Biochemist: A glutamate on one of the target's helices sits among antibody arginines and a tryptophan. The target is a DUF1816 domain-containing protein from Pleurocapsales, and the binder is an antibody Fv.

Target sequence: MMTIDRSSDSSIDGKYWWVEIVTANPQCIYYFGPFQSSQEAQTMGPGYIEDLQAEGAKEIQASIKYCNPKQLTIFEGESC

Starting Fv: VH: EVQLVESGGGLVQPGGSLRLSCAASGYTFTSHRINWVRQAPGKGLEWMGWIDPSNGRTIYADSVKGRFTFSLDTSKSTAYLQMNSLRAEDTAVYYCARSDPLGSLDYWGQGTLVTVSS VL: DIQMTQSPSSLSASVGDRVTITCKASQNIWILLAWYQQKPGKAPKALIYSADNLESGVPYRFSGSGSGTDFTLTISSLQPEDFATYYCQQSLILPFTFGQGTKVEIK

Structure prediction before any mutation:
Amino acid sequence: MMTIDRSSDSSIDGKYWWVEIVTANPQCIYYFGPFQSSQEAQTMGPGYIEDLQAEGAKEIQASIKYCNPKQLTIFEGESC
Amino acid sequence: EVQLVESGGGLVQPGGSLRLSCAASGYTFTSHRINWVRQAPGKGLEWMGWIDPSNGRTIYADSVKGRFTFSLDTSKSTAYLQMNSLRAEDTAVYYCARSDPLGSLDYWGQGTLVTVSS
Amino acid sequence: DIQMTQSPSSLSASVGDRVTITCKASQNIWILLAWYQQKPGKAPKALIYSADNLESGVPYRFSGSGSGTDFTLTISSLQPEDFATYYCQQSLILPFTFGQGTKVEIK
């Protein structure tokens, strides 16, 4: 899932808040966002995790990160 | 004045079936998911799953998947728990609880006891 | 599944004591942790949501703290009505899971 809204960008260093979700089966890293705050990411994060679990994703580990990911979906374990 | 009231508990033999009700009042029924949580005598709490009254979506814990079914009657602001193929280990007090968007269970019913015994 | 481990499993305390209960998650759950109080024969009652936010009507002697994997419930001055069992619960990853409970008894 990739949604980018640049209309209100005010990032100092090109970084934003993202929900990073690491899964097994498939072995992937997902980035959901960007978000303007960690609180916004925390509010939206459970829905993304729930959707991945409904699709069969296993061994989920989720983190809120302030970063600038180069890819929003990374197969085989790469992260930003 | 949010209220949740469970009913329908009782004694049932192994292999039997029972339907529990959870009547909700004091809020917009479709605004919160209804969770089912059970507690075996003298034990802790076990989350069993939820149903979303806004769209009918359900999630079941593995321990009850396939044997238990959640459903709704939106016109009565009521959630139901259908329990089939009951086993002794299903003996518990069954609670319904609504959750906020972040999964905290802010209001609970009083619980209804289900005893599965020969 | 995320395991939630409470410490201690039980404790004895006197009215007026400061009581601290800890809850440890088997992986990072951000701040998505709630605390519940349950008295014998009664339903659980919500105390704290999102690690440190008091539910409406909960006395200020209750407080929560923590993030990630380590969380604490504190009762600053124990009152007679606080003798109960306390549970933590995570809500980041399904299934929702509870700690095993901490029973607070009168000394």

How do they meet?

Structural biologist: The structures and binding effects here all come from prediction, not experiment. Numbering runs sequentially along each chain; H: and L: mark the heavy and light chains, and target residues have no prefix. That glutamate, E50, forms salt bridges with H:R33 and H:R57 and lies against H:W50. The light chain reaches across the helical surface to the strand carrying A62 and I64. Each round edits the template, our best design so far, and is judged against it.

Biochemist: What does L:L94->M do in CDR-L3?

Structural biologist: Predicted binding is stronger, and this becomes the template. Leucine offers a backbone hydrogen bond to Q53. Methionine keeps it and also packs against E50 and Q53, probably because its longer, flexible chain can settle along their aliphatic portions.

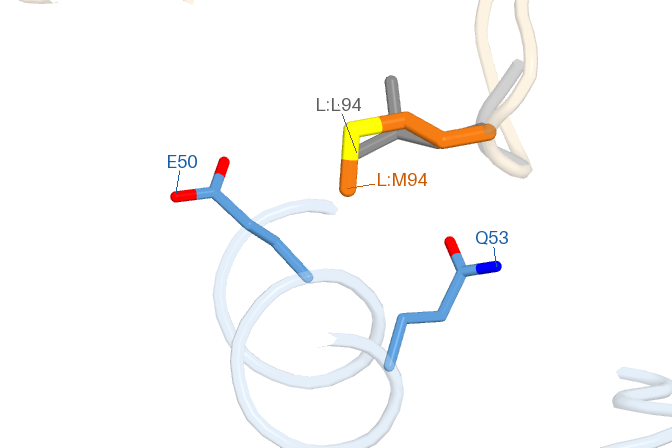
L:L94->M beside E50 and Q53, with the old side chain gray, the new one orange and target residues blue. The close-ups each come from a single predicted structure, whose polar contacts are dashed; some don't hold up in repeat predictions, and the text doesn't count them.

Biochemist: How about H:L102->W/L:I93->P, in the third CDR of each chain?

Structural biologist: Predicted binding is far weaker. In the template, H:L102 rests on P46 and L:I93 on I60, but the variant has no reliable placement. Tryptophan may crowd the helix, or proline may distort CDR-L3; the pairing leaves that open.

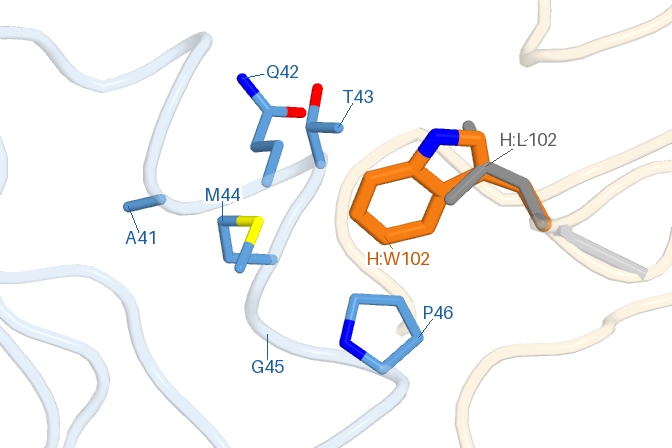
H:L102->W overlaid on the template's pose, near Q42, T43 and P46.

Biochemist: And H:R33->Q/L:I93->T?

Structural biologist: The model gives much weaker binding, with no dependable pose. Glutamine in CDR-H1 cannot replace arginine's salt bridge to E50, and threonine offers I60 less hydrophobic surface than isoleucine does. Either loss could contribute.

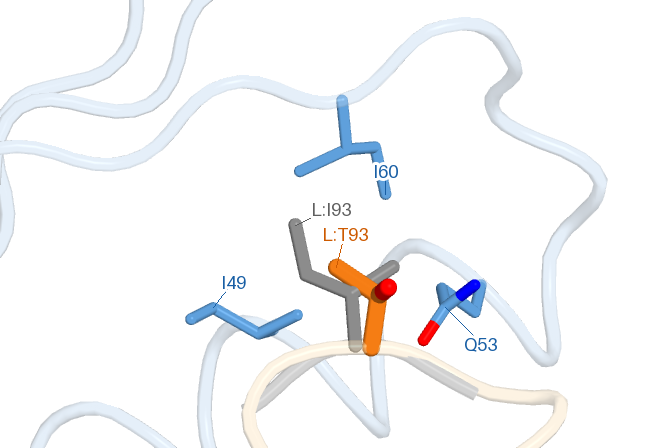
L:I93->T overlaid on the template's pose, with I49, Q53 and I60.

Biochemist: What comes of H:R57->F/L:M94->Q?

Structural biologist: A large drop in predicted binding. H:R57, in CDR-H2, packs on E50 and pairs with both E50 and D51, and phenylalanine has no charge to offer them. Glutamine also puts a polar amide where methionine lies against E50 and Q53. The pose becomes uncertain, and I cannot divide the blame.

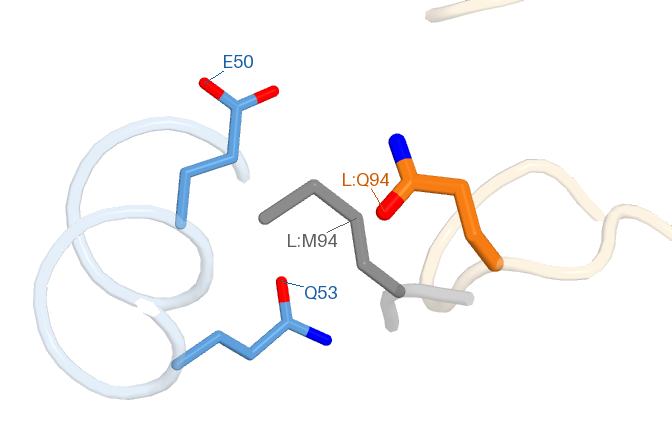
L:M94->Q beside E50 and Q53.

Biochemist: In CDR-L1, what about L:N28->L/L:I31->T?

Structural biologist: Binding is predicted to be stronger, so both edits enter the template. L:N28 only grazes A62, whereas leucine packs against S63. L:I31 scarcely reaches Q42, whereas threonine hydrogen-bonds to it, as suits a hydroxyl beside a glutamine. Two marginal contacts become definite, though either edit might supply the gain.

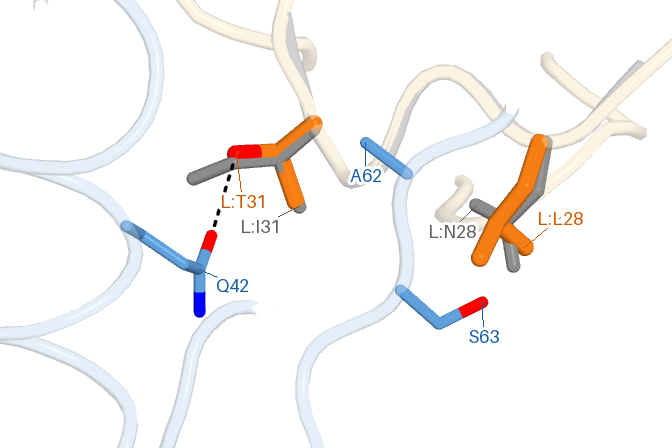
L:N28->L/L:I31->T with Q42, A62 and S63.

Biochemist: Where does H:L102->I/L:W30->F leave us?

Structural biologist: With far weaker predicted binding. L:W30, in CDR-L1, nestles between helix and strand against V19, Q42, G45, P46, I49, A62 and I64, and hydrogen-bonds to the A62 backbone. Phenylalanine is smaller and lacks the indole NH. Isoleucine also changes the shape offered to P46, so either edit could explain why no credible pose emerges.

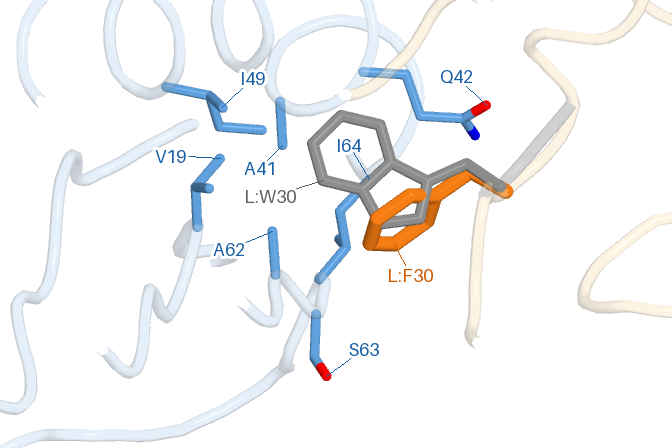
L:W30->F overlaid on the template's pose, among V19, Q42, I49, A62 and I64.

Biochemist: And H:L102->M/L:W30->V at the same positions?

Structural biologist: Predicted binding is again much weaker, and the Fv's position is unresolved. Methionine could plausibly stand in for leucine against P46, but valine cannot span the surface that the indole covers. I suspect the valine, although this pair doesn't isolate it.

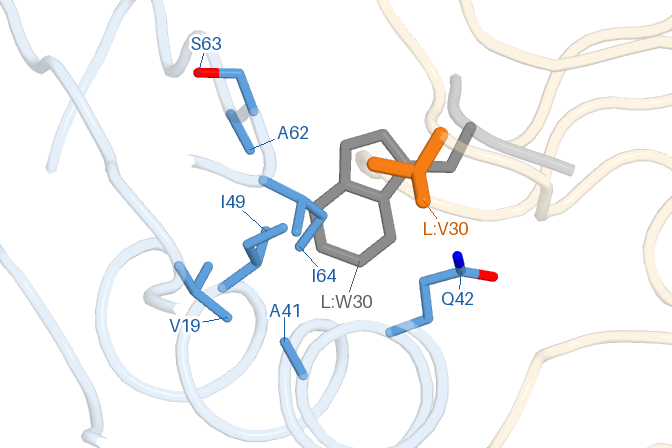
L:W30->V with V19, Q42, I49, A62 and I64.

Biochemist: What does L:W30->S do alone?

Structural biologist: It makes modelled binding far weaker. Serine has almost no surface to put between helix and strand, and the complex cannot be placed reliably. Replacing the tryptophan is enough by itself here, which suggests that it anchors the light chain.

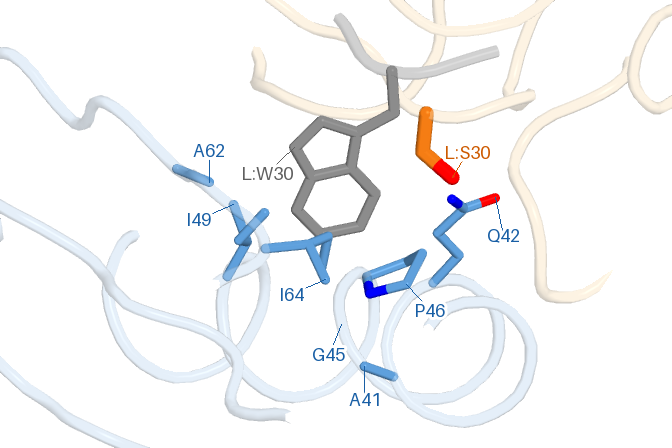
L:W30->S near Q42, G45, P46, I49, A62 and I64.

Biochemist: And H:R33->G?

Structural biologist: Predicted binding falls steeply. Glycine removes the side chain that bridges to E50, and no trustworthy pose remains even with H:R57 present. Glycine may loosen the loop too, but the missing positive charge is common to both the glycine and glutamine variants.

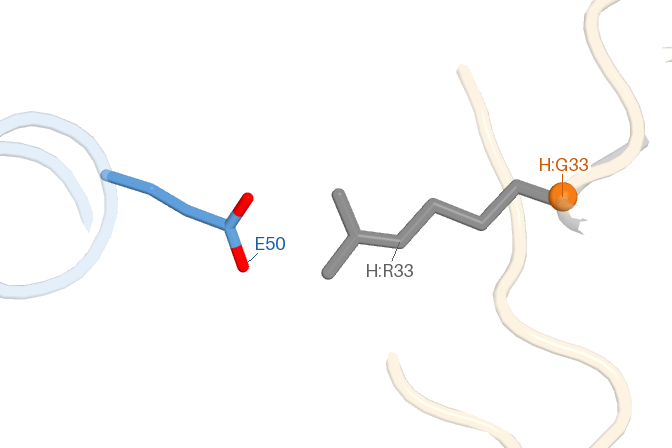
H:R33->G overlaid on the template's pose, beside E50.

Biochemist: How does L:L32->Y/L:E55->Q fare?

Structural biologist: The prediction is for stronger binding, and the template takes both. In CDR-L1, tyrosine keeps leucine's packing on P46 and adds a hydrogen bond to the Q42 backbone; its ring suits a proline, and its hydroxyl can reach a carbonyl. L:W30 meanwhile gains contact with S63 and loses P46 and I49. Light-chain position 55, in CDR-L2, has no consistent contact either way. Tyrosine is the visible explanation, but removing a negative charge might also help with this acidic target.

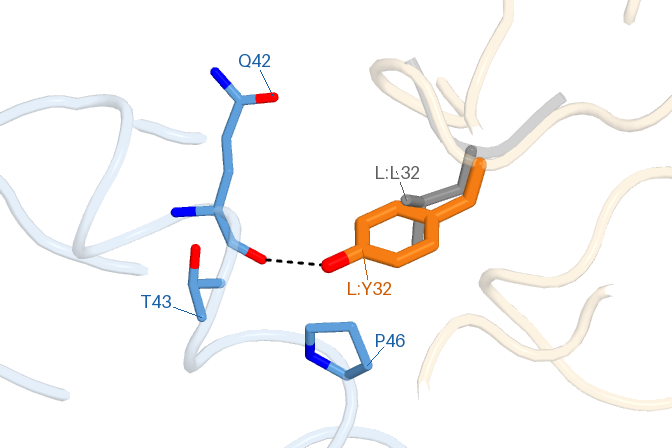
L:L32->Y with Q42, T43 and P46.

Biochemist: What happens with L:Y32->L/L:L92->Q?

Structural biologist: Much weaker binding is predicted, with no settled pose. Leucine cannot make tyrosine's hydrogen bond to Q42, and in CDR-L3 a polar glutamine replaces the leucine packed against I49. Earlier templates hold their pose with L:L32, so I lean toward the glutamine as the greater disruption.

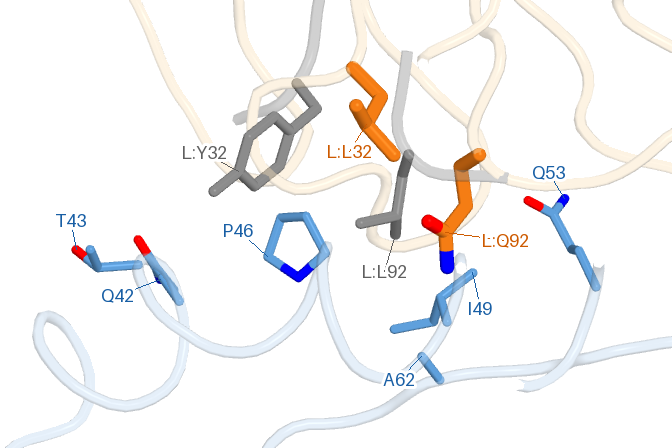
L:Y32->L/L:L92->Q near Q42, P46 and I49.

Biochemist: And L:T31->R/L:Y32->R?

Structural biologist: Predicted binding is essentially unchanged, so the template stays. By now L:T31 only brushes Q42, and arginine does likewise. L:R32 still packs on P46 but lacks the bond to Q42, while L:W30 regains P46 and I49 and gives up S63. That packing or the added positive charge may compensate, so the hydrogen bond looks dispensable in this combination.

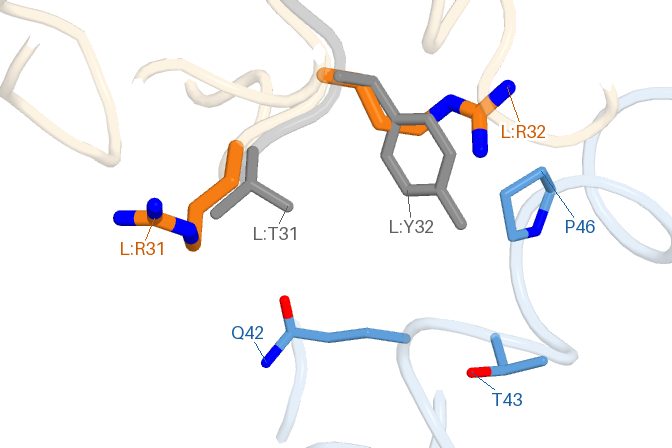
L:T31->R/L:Y32->R with Q42, T43 and P46.

Biochemist: What about L:W30->R/L:L92->Q?

Structural biologist: Binding comes out far weaker in the prediction, without a convincing pose. Arginine is large, but brings a charge to the indole's place beside V19 and I64, while glutamine removes a hydrophobic partner for I49. Both seem poor matches for this largely nonpolar patch.

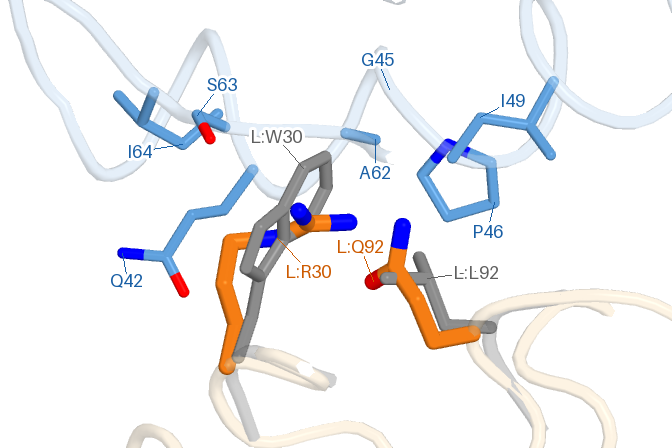
L:W30->R/L:L92->Q overlaid on the template's pose, near Q42, I49, A62 and I64.

Biochemist: How does L:Y32->I/L:M94->L compare?

Structural biologist: Its predicted binding is much weaker, though a pose survives. Isoleucine retains neither of tyrosine's contacts with Q42 and P46. L:L94 keeps the backbone bond and packing with Q53 but misses E50. H:L102 regains P46, and L:W30 trades S63 for P46 and I49, apparently without making up for the shorter side chains.

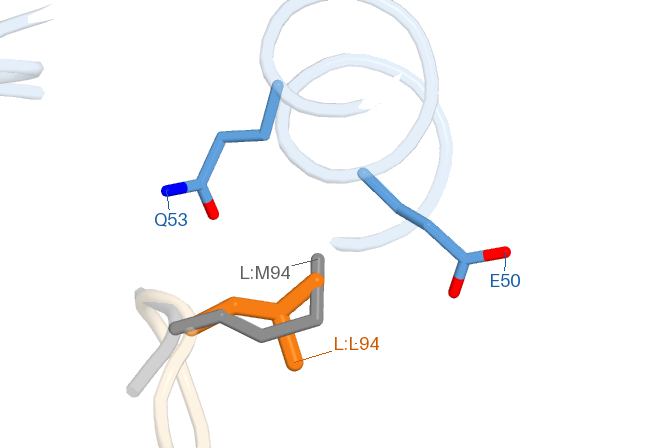
L:M94->L beside E50 and Q53.

Biochemist: What does L:L92->I give?

Structural biologist: Far weaker predicted binding. Both isomers pack against I49, so the contacts don't explain it. Branching closer to the backbone may fit this part of CDR-L3 badly, but that is conjecture.

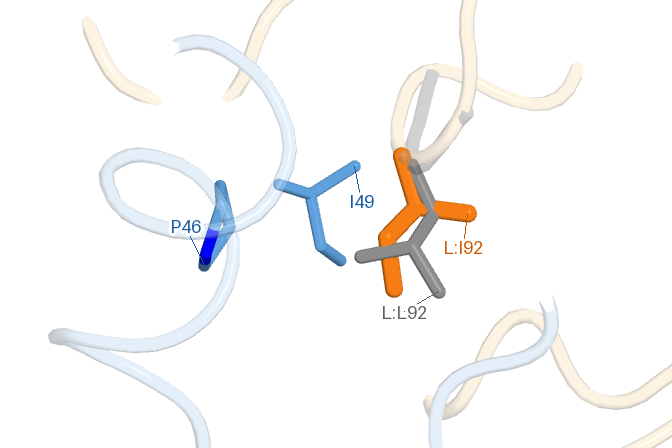
L:L92->I with P46 and I49.

Biochemist: And H:R57->Y/L:Y32->L?

Structural biologist: Predicted binding weakens sharply. Tyrosine gives up arginine's salt bridge to E50 for a glancing touch on A54. L:L32 keeps P46 but loses the bond to Q42, and H:L102 and L:W30 pick up P46 as well. Each edit removes a polar interaction, so both may cost something. The pose persists with L:L32, which adds to my suspicion of L:Q92 in the earlier pair.

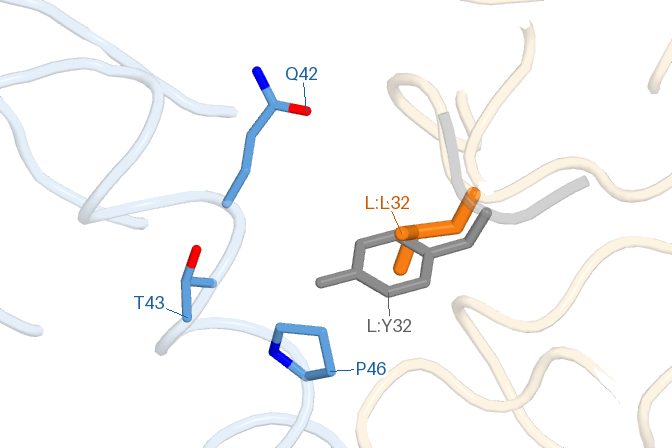
L:Y32->L near Q42, T43 and P46.

Biochemist: What is the effect of L:M94->I?

Structural biologist: The computed binding is much weaker. The backbone hydrogen bond to Q53 remains, but the packing against E50 and Q53 disappears. As with leucine, a branched chain seems unable to match methionine's reach, so hydrophobicity alone is probably not enough.

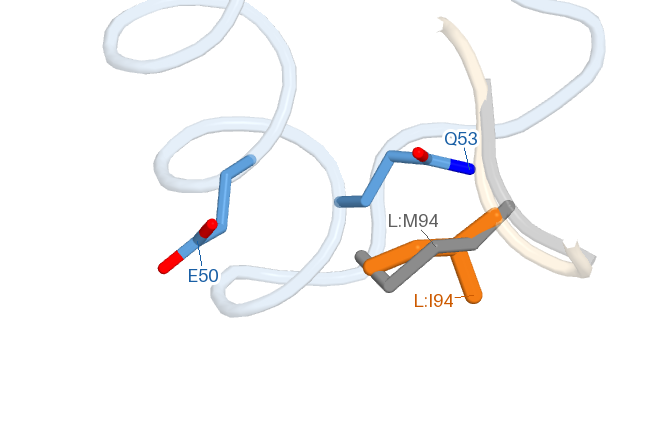
L:M94->I beside E50 and Q53.

Biochemist: Which design is best overall?

Structural biologist: The template carrying L:N28->L/L:I31->T/L:L32->Y/L:E55->Q/L:L94->M, with the heavy chain unchanged. Its predicted binding is far stronger than the starting Fv's, and its interface is modelled with confidence.

Final Fv: VH: EVQLVESGGGLVQPGGSLRLSCAASGYTFTSHRINWVRQAPGKGLEWMGWIDPSNGRTIYADSVKGRFTFSLDTSKSTAYLQMNSLRAEDTAVYYCARSDPLGSLDYWGQGTLVTVSS VL: DIQMTQSPSSLSASVGDRVTITCKASQLIWTYLAWYQQKPGKAPKALIYSADNLQSGVPYRFSGSGSGTDFTLTISSLQPEDFATYYCQQSLIMPFTFGQGTKVEIK

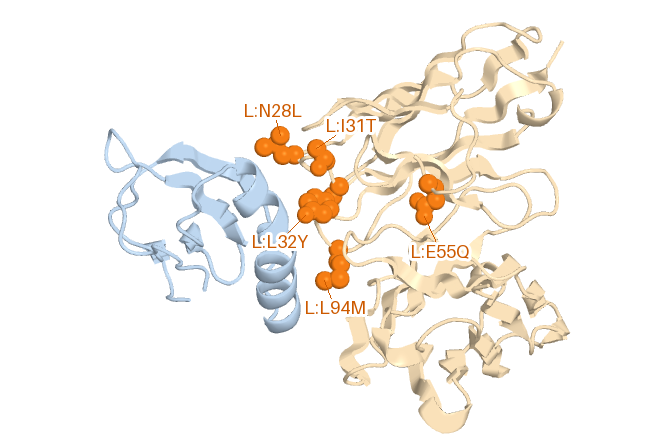
The whole final complex, with the target pale blue, the binder pale orange and side chains that differ from the start as orange spheres.

Biochemist: So what does this target want from a binder?

Structural biologist: The predictions favor positive charge at E50, supplied by H:R33 and H:R57, with H:W50 packed alongside. The evidence is more direct for H:R33, since H:R57 only changes in pairs. Between helix and strand, they favor L:W30, a broad aromatic that also hydrogen-bonds to the A62 backbone.

Around these, they favor L:L92 against I49, hydrophobic L:I93 against I49 and I60, and long, flexible L:M94 along E50 and Q53. L:Y32 covers P46 and bonds to the Q42 backbone, although arginine there does about as well alongside L:R31. L:Q27 adds a bond to the I60 backbone, but is never varied. L:L28, L:T31 and L:Q55 make no firm contact in the final model, so their individual value is uncertain.

On these predictions, avoid neutralizing the arginines at E50, shrinking or charging L:W30, or putting polar side chains against I49. Even hydrophobic swaps need care: isoleucine in place of either L:L92 or L:M94 makes predicted binding far weaker.